# Varying a minibinder against a bacterial oxidoreductase

The binder covers a patch of loops, strands and helical segments on an oxidoreductase from Gammaproteobacteria. This surface mixes hydrophobic and acidic side chains with stretches rich in glycine and cysteine.

Target sequence: MEASTLTFQELFRPGSASNGCTVAERCSSDFLINERSLLNAIVMADGGHSDFMGCFVKGFLEQNKQSNSRLLLREPAETESGRILLYICPECGDIGCGAYAVSVRQNDDFFTWDSFAYENGYEEPRIIEGVGPFTFEKHAYEAVINDAATF

Starting minibinder, 68 residues: GKRYERYRATPNIEGKNFAGVLMIIEEEEDYISIVFKQFGEKPISAKVKSEEEVKEVMKKYKVKEKLN

Computed backbone of the complex, before any changes:
Amino acid sequence: MEASTLTFQELFRPGSASNGCTVAERCSSDFLINERSLLNAIVMADGGHSDFMGCFVKGFLEQNKQSNSRLLLREPAETESGRILLYICPECGDIGCGAYAVSVRQNDDFFTWDSFAYENGYEEPRIIEGVGPFTFEKHAYEAVINDAATF
Amino acid sequence: GKRYERYRATPNIEGKNFAGVLMIIEEEEDYISIVFKQFGEKPISAKVKSEEEVKEVMKKYKVKEKLN
């Protein structure tokens, strides 16, 4: 089994306020798997829009703590499908606004991300083909998820 | 099918402009749930029984484009 590398980069979403329309500014995390943007890979495969933010959001400590605990399998996923949210709506943050999510499992010394989907909590998950599975060495994975939690 | 619509919304509440998502959800019962969600905040929800009430809430919340 060949492990992938996991890191993250800042995902910057510019804000604006013009003509009675407000767009929230967000700094959040985008995961890099083998140095490639995971968000870009998911959006390209799904064919949907790209206006998402990551599950670690600068300045939102409770969000980051929850994402950390879920991705380390210390708390259950928030979805009925068991998937953990990776990319969420930058305006609402809730699954109901649409999210990209992944199944996470741990075997021996590895974490695996598999079965990516678009979920909104109301409709059946839309499975995203052609992304993953990805396997990460346990200690490298835990280090990245803990580092992202301080974002 | 059941109604599930999402709109970007920019209401003015107590003199401040906000940005979030207004969701309109028709359940099995005789009501329509309307929820305004903004990241990092408690959602605001209401149940209404008519399309006229839905239109009034959408107007109050200054809904913009529908989200897919």

All structures and binding outcomes here are computed, and none has been checked by experiment. Each design mutates the baseline, the best binder so far. Mutated positions are always the binder's.

## Design 1

Loop residue Phe39 packs against target Arg26, Met53, Val57, Phe60, Gln63, Cys92 and Gly93, while Gln38 grazes target Glu91 and Cys92. What do Q38F and F39M do together?

Prediction: Predicted binding is reduced, and no reliable pose emerges. Losing the ring at 39 may be responsible, but the mutations are not separated.

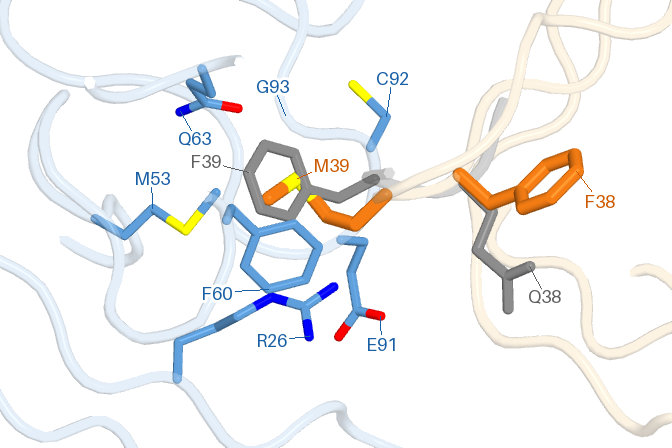
Q38F and F39M near target Met53, Phe60 and Glu91, with old side chains gray, new ones orange and target residues blue. The close-ups each come from a single predicted structure, whose polar contacts are dashed; the description keeps to bonds found in a majority of the models.

## Design 2

Lys37, on strand 3, forms a salt bridge with target Asp94. How does K37Y fare?

Prediction: This is a poorer predicted binder, with uncertain placement. Either the lost charge or the added bulk could matter.

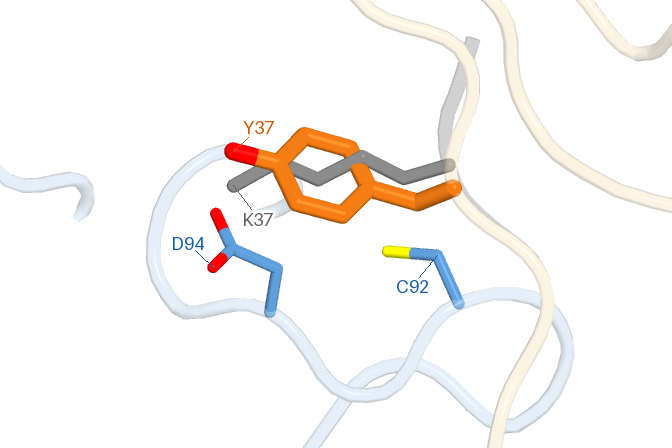
K37Y beside target Cys92 and Asp94.

## Design 3

What if K37I replaces that same partner of target Asp94?

Prediction: Predicted binding is about unchanged, though the pose is uncertain. Isoleucine is also uncharged, so tyrosine's shape seems a likelier problem than the missing salt bridge.

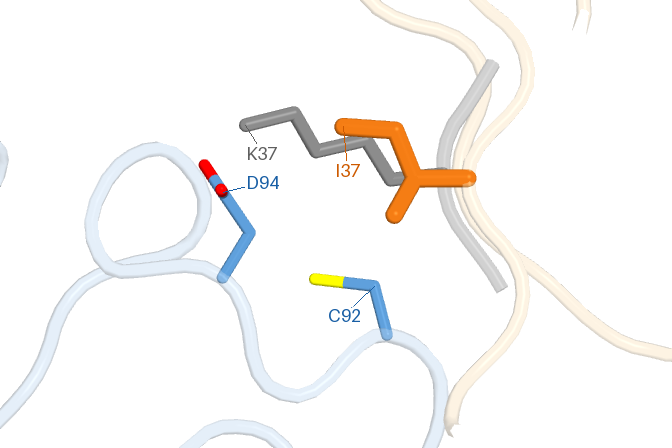
K37I beside target Cys92 and Asp94.

## Design 4

Arg6, on strand 1, rests on target Gly96 and Cys97. What happens when R6G removes its side chain?

Prediction: Predicted binding holds level. Glycine makes no lasting contact, suggesting that this packing contributes little.

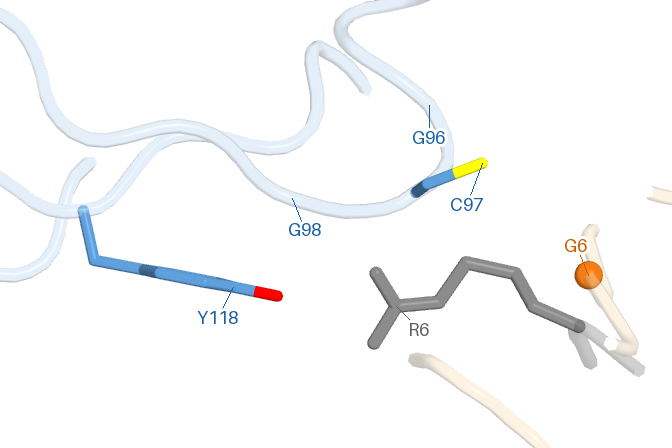
R6G near target Gly96 and Cys97.

## Design 5

Besides packing around target Met53 and Phe60, Phe39 shares a backbone hydrogen bond with target Glu91. What follows from F39T?

Prediction: Predicted binding falls, leaving no dependable pose. Small, polar threonine probably cannot cover the hydrophobic surface that the ring does.

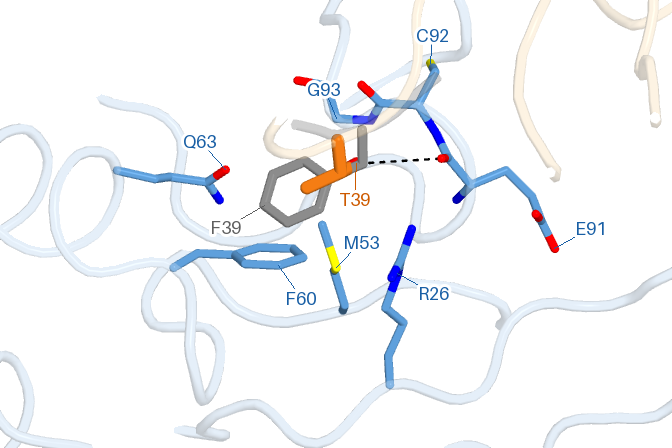
F39T among target Met53, Phe60 and Glu91.

## Design 6

Loop residue Ala19 lies against target Thr22, and Lys64 on strand 5 brushes target Gly20. How do A19R and K64S compare?

Prediction: The pair leaves predicted binding much the same. Arg19 spans target Thr22, Val23 and Ala24, while Ser64 has no stable contact. A longer reach need not bring a net gain.

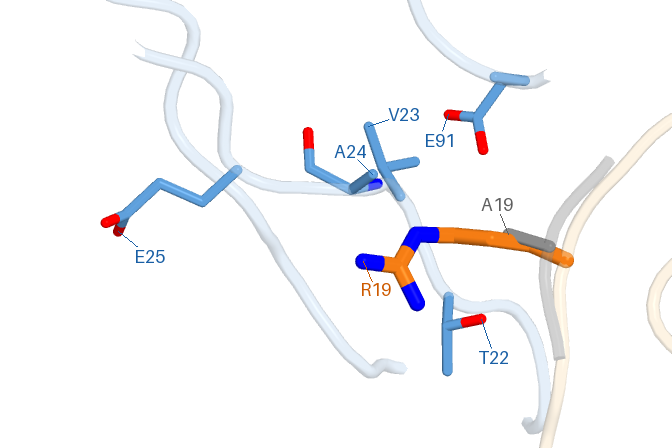
A19R along target Thr22, Val23 and Ala24.

## Design 7

Tyr4, on strand 1, leans on target Tyr122. What is the effect of Y4F?

Prediction: Predicted binding is essentially unchanged. Phe4 touches target Tyr122 and Gly96, so the ring appears sufficient without its hydroxyl.

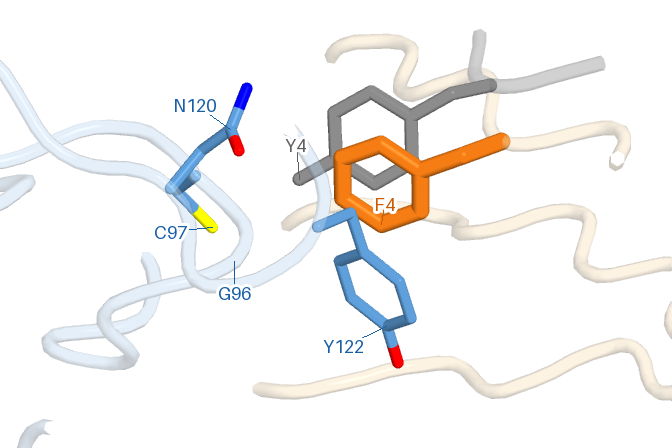
Y4F near target Gly96 and Tyr122.

## Design 8

Phe39 sits against the hydrophobic cluster of target Met53, Val57 and Phe60. What does adding a hydroxyl through F39Y do?

Prediction: Predicted binding is improved, and this becomes the baseline. Tyr39 keeps the cluster and the backbone bond to target Glu91, trading target Arg26 for Ile88. No hydrogen bond is seen for the hydroxyl, so the longer side chain may simply fill the site better.

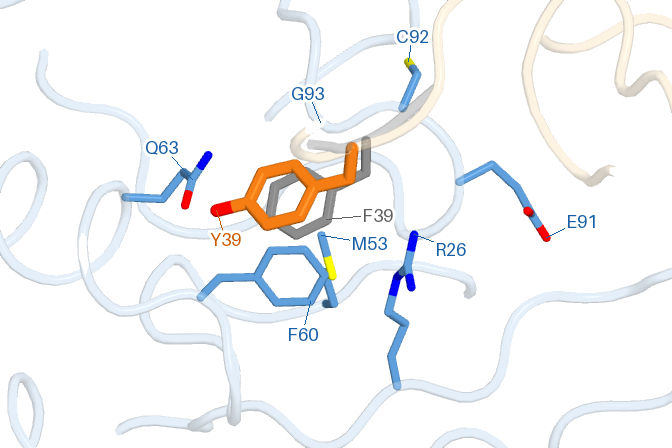
F39Y among target Arg26, Met53 and Phe60.

## Design 9

Loop residue Gly40 only skims target Phe60 and Gln63. How does G40T turn out?

Prediction: The result is a poorer predicted binder without a settled pose. Threonine may crowd the site or restrict a backbone turn that positions binder Tyr39.

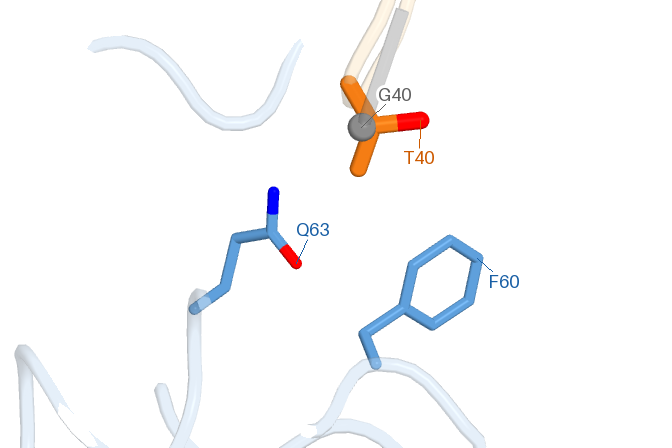
G40T beside target Phe60 and Gln63.

## Design 10

Loop residues Asn17 and Asn68 lightly touch target Thr22 and Tyr118, respectively. What comes of N17T with N68T?

Prediction: Predicted binding stays comparable. Both threonines remain peripheral, which may explain the tolerance, although binder Thr10 gains a hydrogen bond to the backbone of target Gly20.

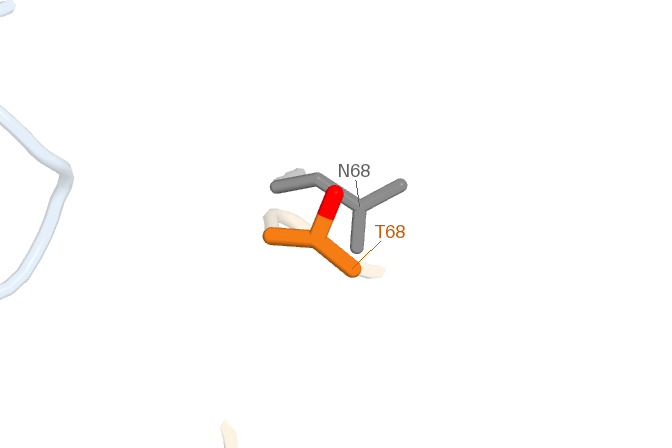
N68T, with no target residue close enough to draw.

## Design 11

Lys37 pairs with target Asp94, and Tyr39 covers the hydrophobic cluster. What do K37Y and Y39A do?

Prediction: Predicted binding is greatly reduced, with no trustworthy pose. Alanine probably leaves the cluster uncovered, but K37Y is unfavorable alone, so both may contribute.

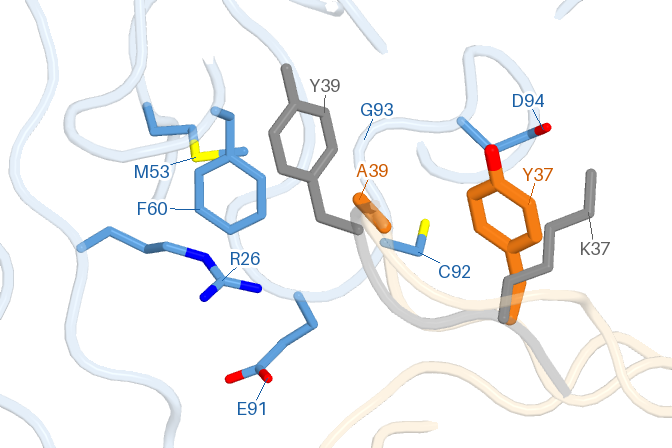
K37Y and Y39A laid onto the earlier pose, near target Met53, Phe60 and Asp94.

## Design 12

Arg6 now hydrogen-bonds to the backbone of target Gly96 and Cys97, while Tyr39 occupies the cluster. How does R6D with Y39M fare?

Prediction: Predicted binding declines, and the placement is unresolved. Methionine lacks the ring, and aspartate may be repelled by this acidic region, though neither effect is isolated.

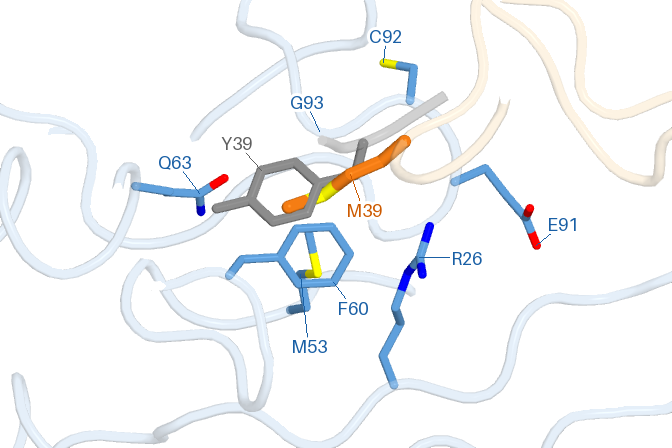
Y39M among target Met53, Phe60 and Gln63.

## Design 13

Tyr39's contacts include target Met53, Val57, Phe60 and Ile88. What happens with Y39I?

Prediction: This is a far poorer predicted binder, lacking a reliable pose. Hydrophobicity alone seems insufficient, and the site probably needs a ring's reach and flat face.

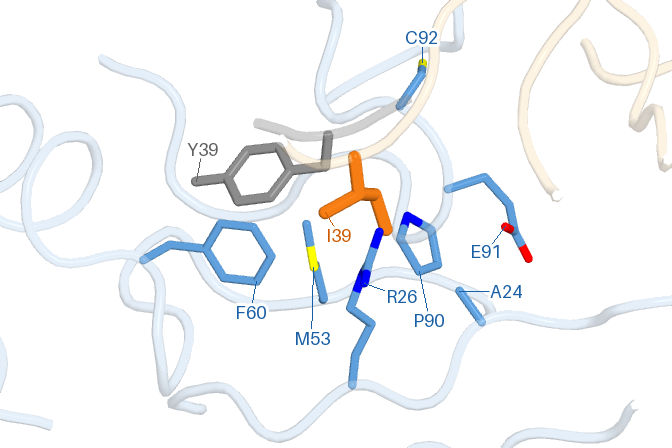
Y39I laid onto the earlier pose, near target Met53, Phe60 and Glu91.

## Design 14

Loop residue Phe18 makes only glancing contact with target Thr22. What does F18L do?

Prediction: It gives a better predicted binder and joins F39Y in the baseline. Leu18 touches target Thr22 just as lightly, so the contacts do not explain the gain.

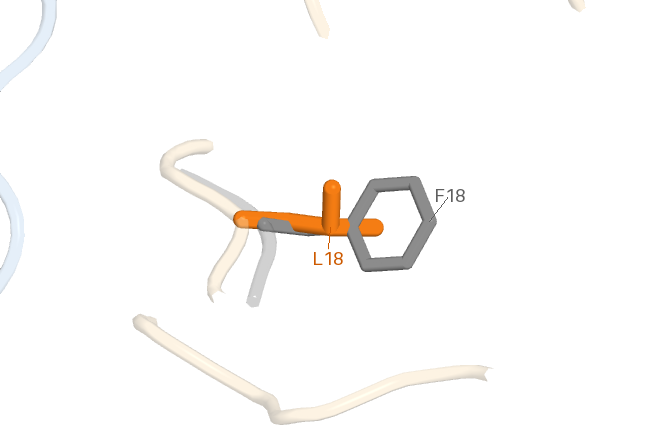
F18L, with no target residue near enough to show.

## Design 15

Ala19 now lies along target Thr22, Val23 and Ala24, and Tyr39 reaches target Ile88. What results from A19S with Y39F?

Prediction: Predicted binding is reduced. Ser19 hydrogen-bonds to target Glu91 and the Thr22 backbone, while Phe39 exchanges target Ile88 for Arg26. Design 8 points to the lost tyrosine, though serine's share is unknown.

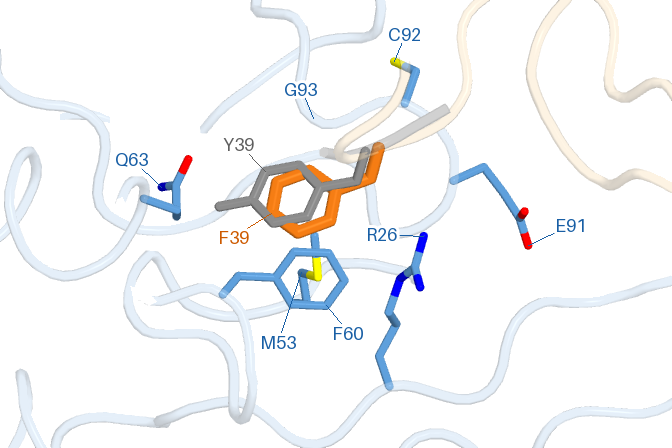
Y39F among target Arg26, Met53 and Phe60.

## Design 16

Arg8, on strand 1, hydrogen-bonds to the backbone of target Thr22, and Met23, on strand 2, contacts target Asp94. How do R8Y and M23I perform?

Prediction: Together they lower predicted binding. Neither new residue keeps a steady contact, perhaps because both positions need long, flexible side chains to reach the target.

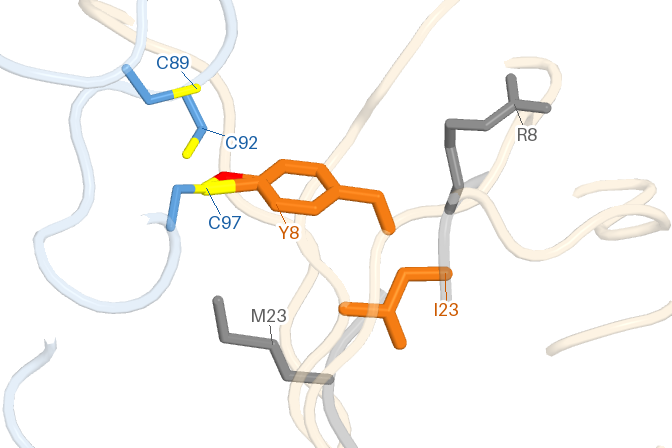
R8Y and M23I near target Cys89, Cys92 and Cys97, with the old binder laid onto the new pose.

## Design 17

Met23 rests against target Asp94, and Lys64 now against target Cys21. What follows from M23R with K64I?

Prediction: Predicted binding is greatly improved, and both mutations enter the baseline. Arg23 forms a salt bridge with target Asp94, hydrogen-bonds to target Tyr122 and lies over target Gly96 and Cys97. Ile64 stays on target Cys21. Other contacts shift, with binder Lys37 no longer packing against target Asp94. Charge pairing plausibly helps, but this design alone cannot divide the credit.

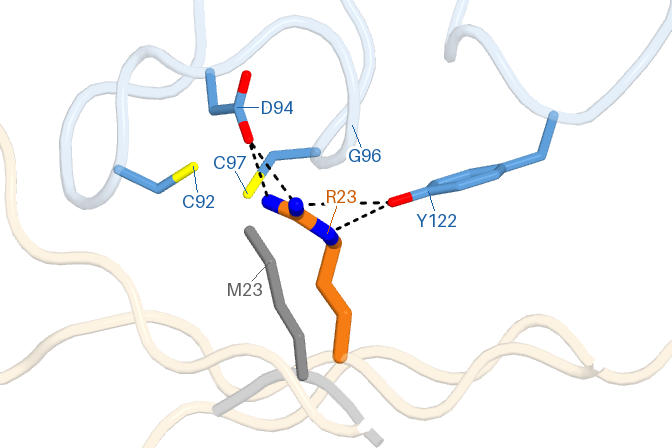
M23R near target Asp94, Cys97 and Tyr122.

## Design 18

Arg23 links target Asp94 and Tyr122. What does R23M do with Ile64 retained?

Prediction: Predicted binding drops. Met23 touches target Asp94, Gly96 and Cys97 but makes neither the salt bridge nor the hydrogen bond. This isolates a benefit from arginine, probably through those polar interactions.

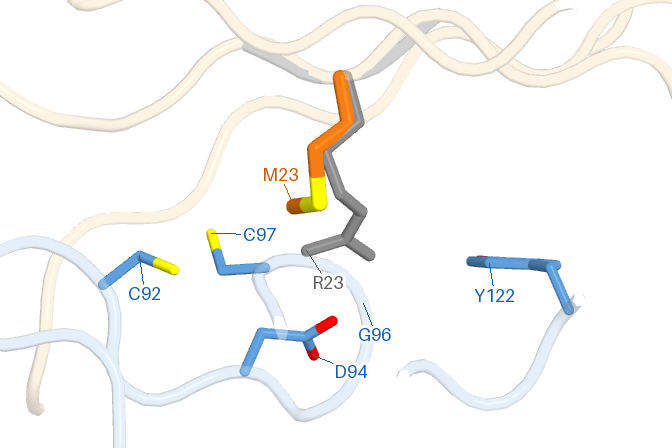
R23M near target Asp94, Gly96 and Tyr122.

## Design 19

Ala19 shares a backbone hydrogen bond with target Thr22 and touches target Val23. How does A19T compare?

Prediction: Predicted binding is roughly unchanged, so the baseline stands. Thr19 adds hydrogen bonds to target Glu91 and the Thr22 backbone, while binder Arg8 and Thr10 lose their packing on target Cys21. These changes may cancel.

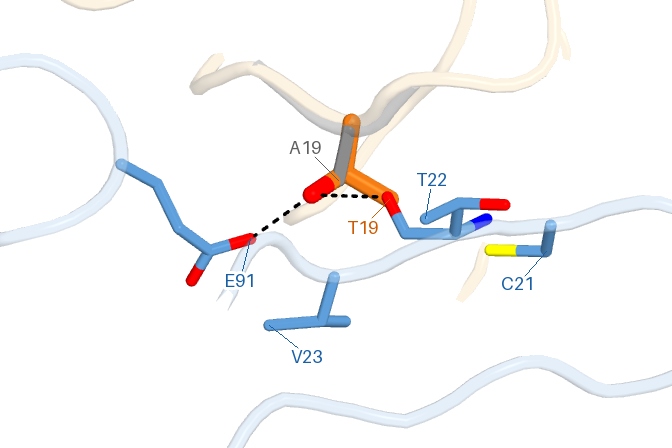
A19T beside target Thr22, Val23 and Glu91.

## What this target wants

The best overall is Design 17, carrying F18L, M23R, F39Y and K64I. It is a far better predicted binder than the start, with a confidently modelled interface.

Final sequence: GKRYERYRATPNIEGKNLAGVLRIIEEEEDYISIVFKQYGEKPISAKVKSEEEVKEVMKKYKVIEKLN

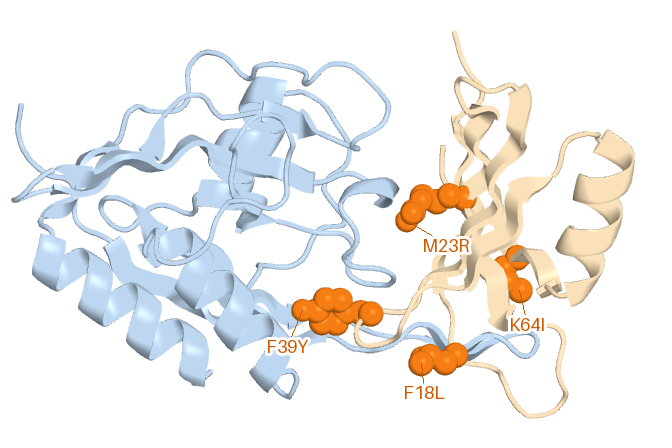
The final complex, with the target pale blue, the binder pale orange and side chains that differ from the start as orange spheres.

The predictions favor an aromatic ring at binder position 39, preferably tyrosine, against target Met53, Val57, Phe60 and Ile88, and arginine at 23 to engage target Asp94 and Tyr122. They also prefer leucine to phenylalanine at 18, for unclear reasons. Isoleucine at 64 is compatible, but its own contribution is untested.

Binder residues 17 and 19 hold target Thr22 through backbone hydrogen bonds, and extra side-chain contacts at 19 bring no evident gain. Either tyrosine or phenylalanine serves at 4. The predictions argue against non-aromatic residues at 39, threonine in place of Gly40, tyrosine at 37, and the pairing of R8Y with M23I.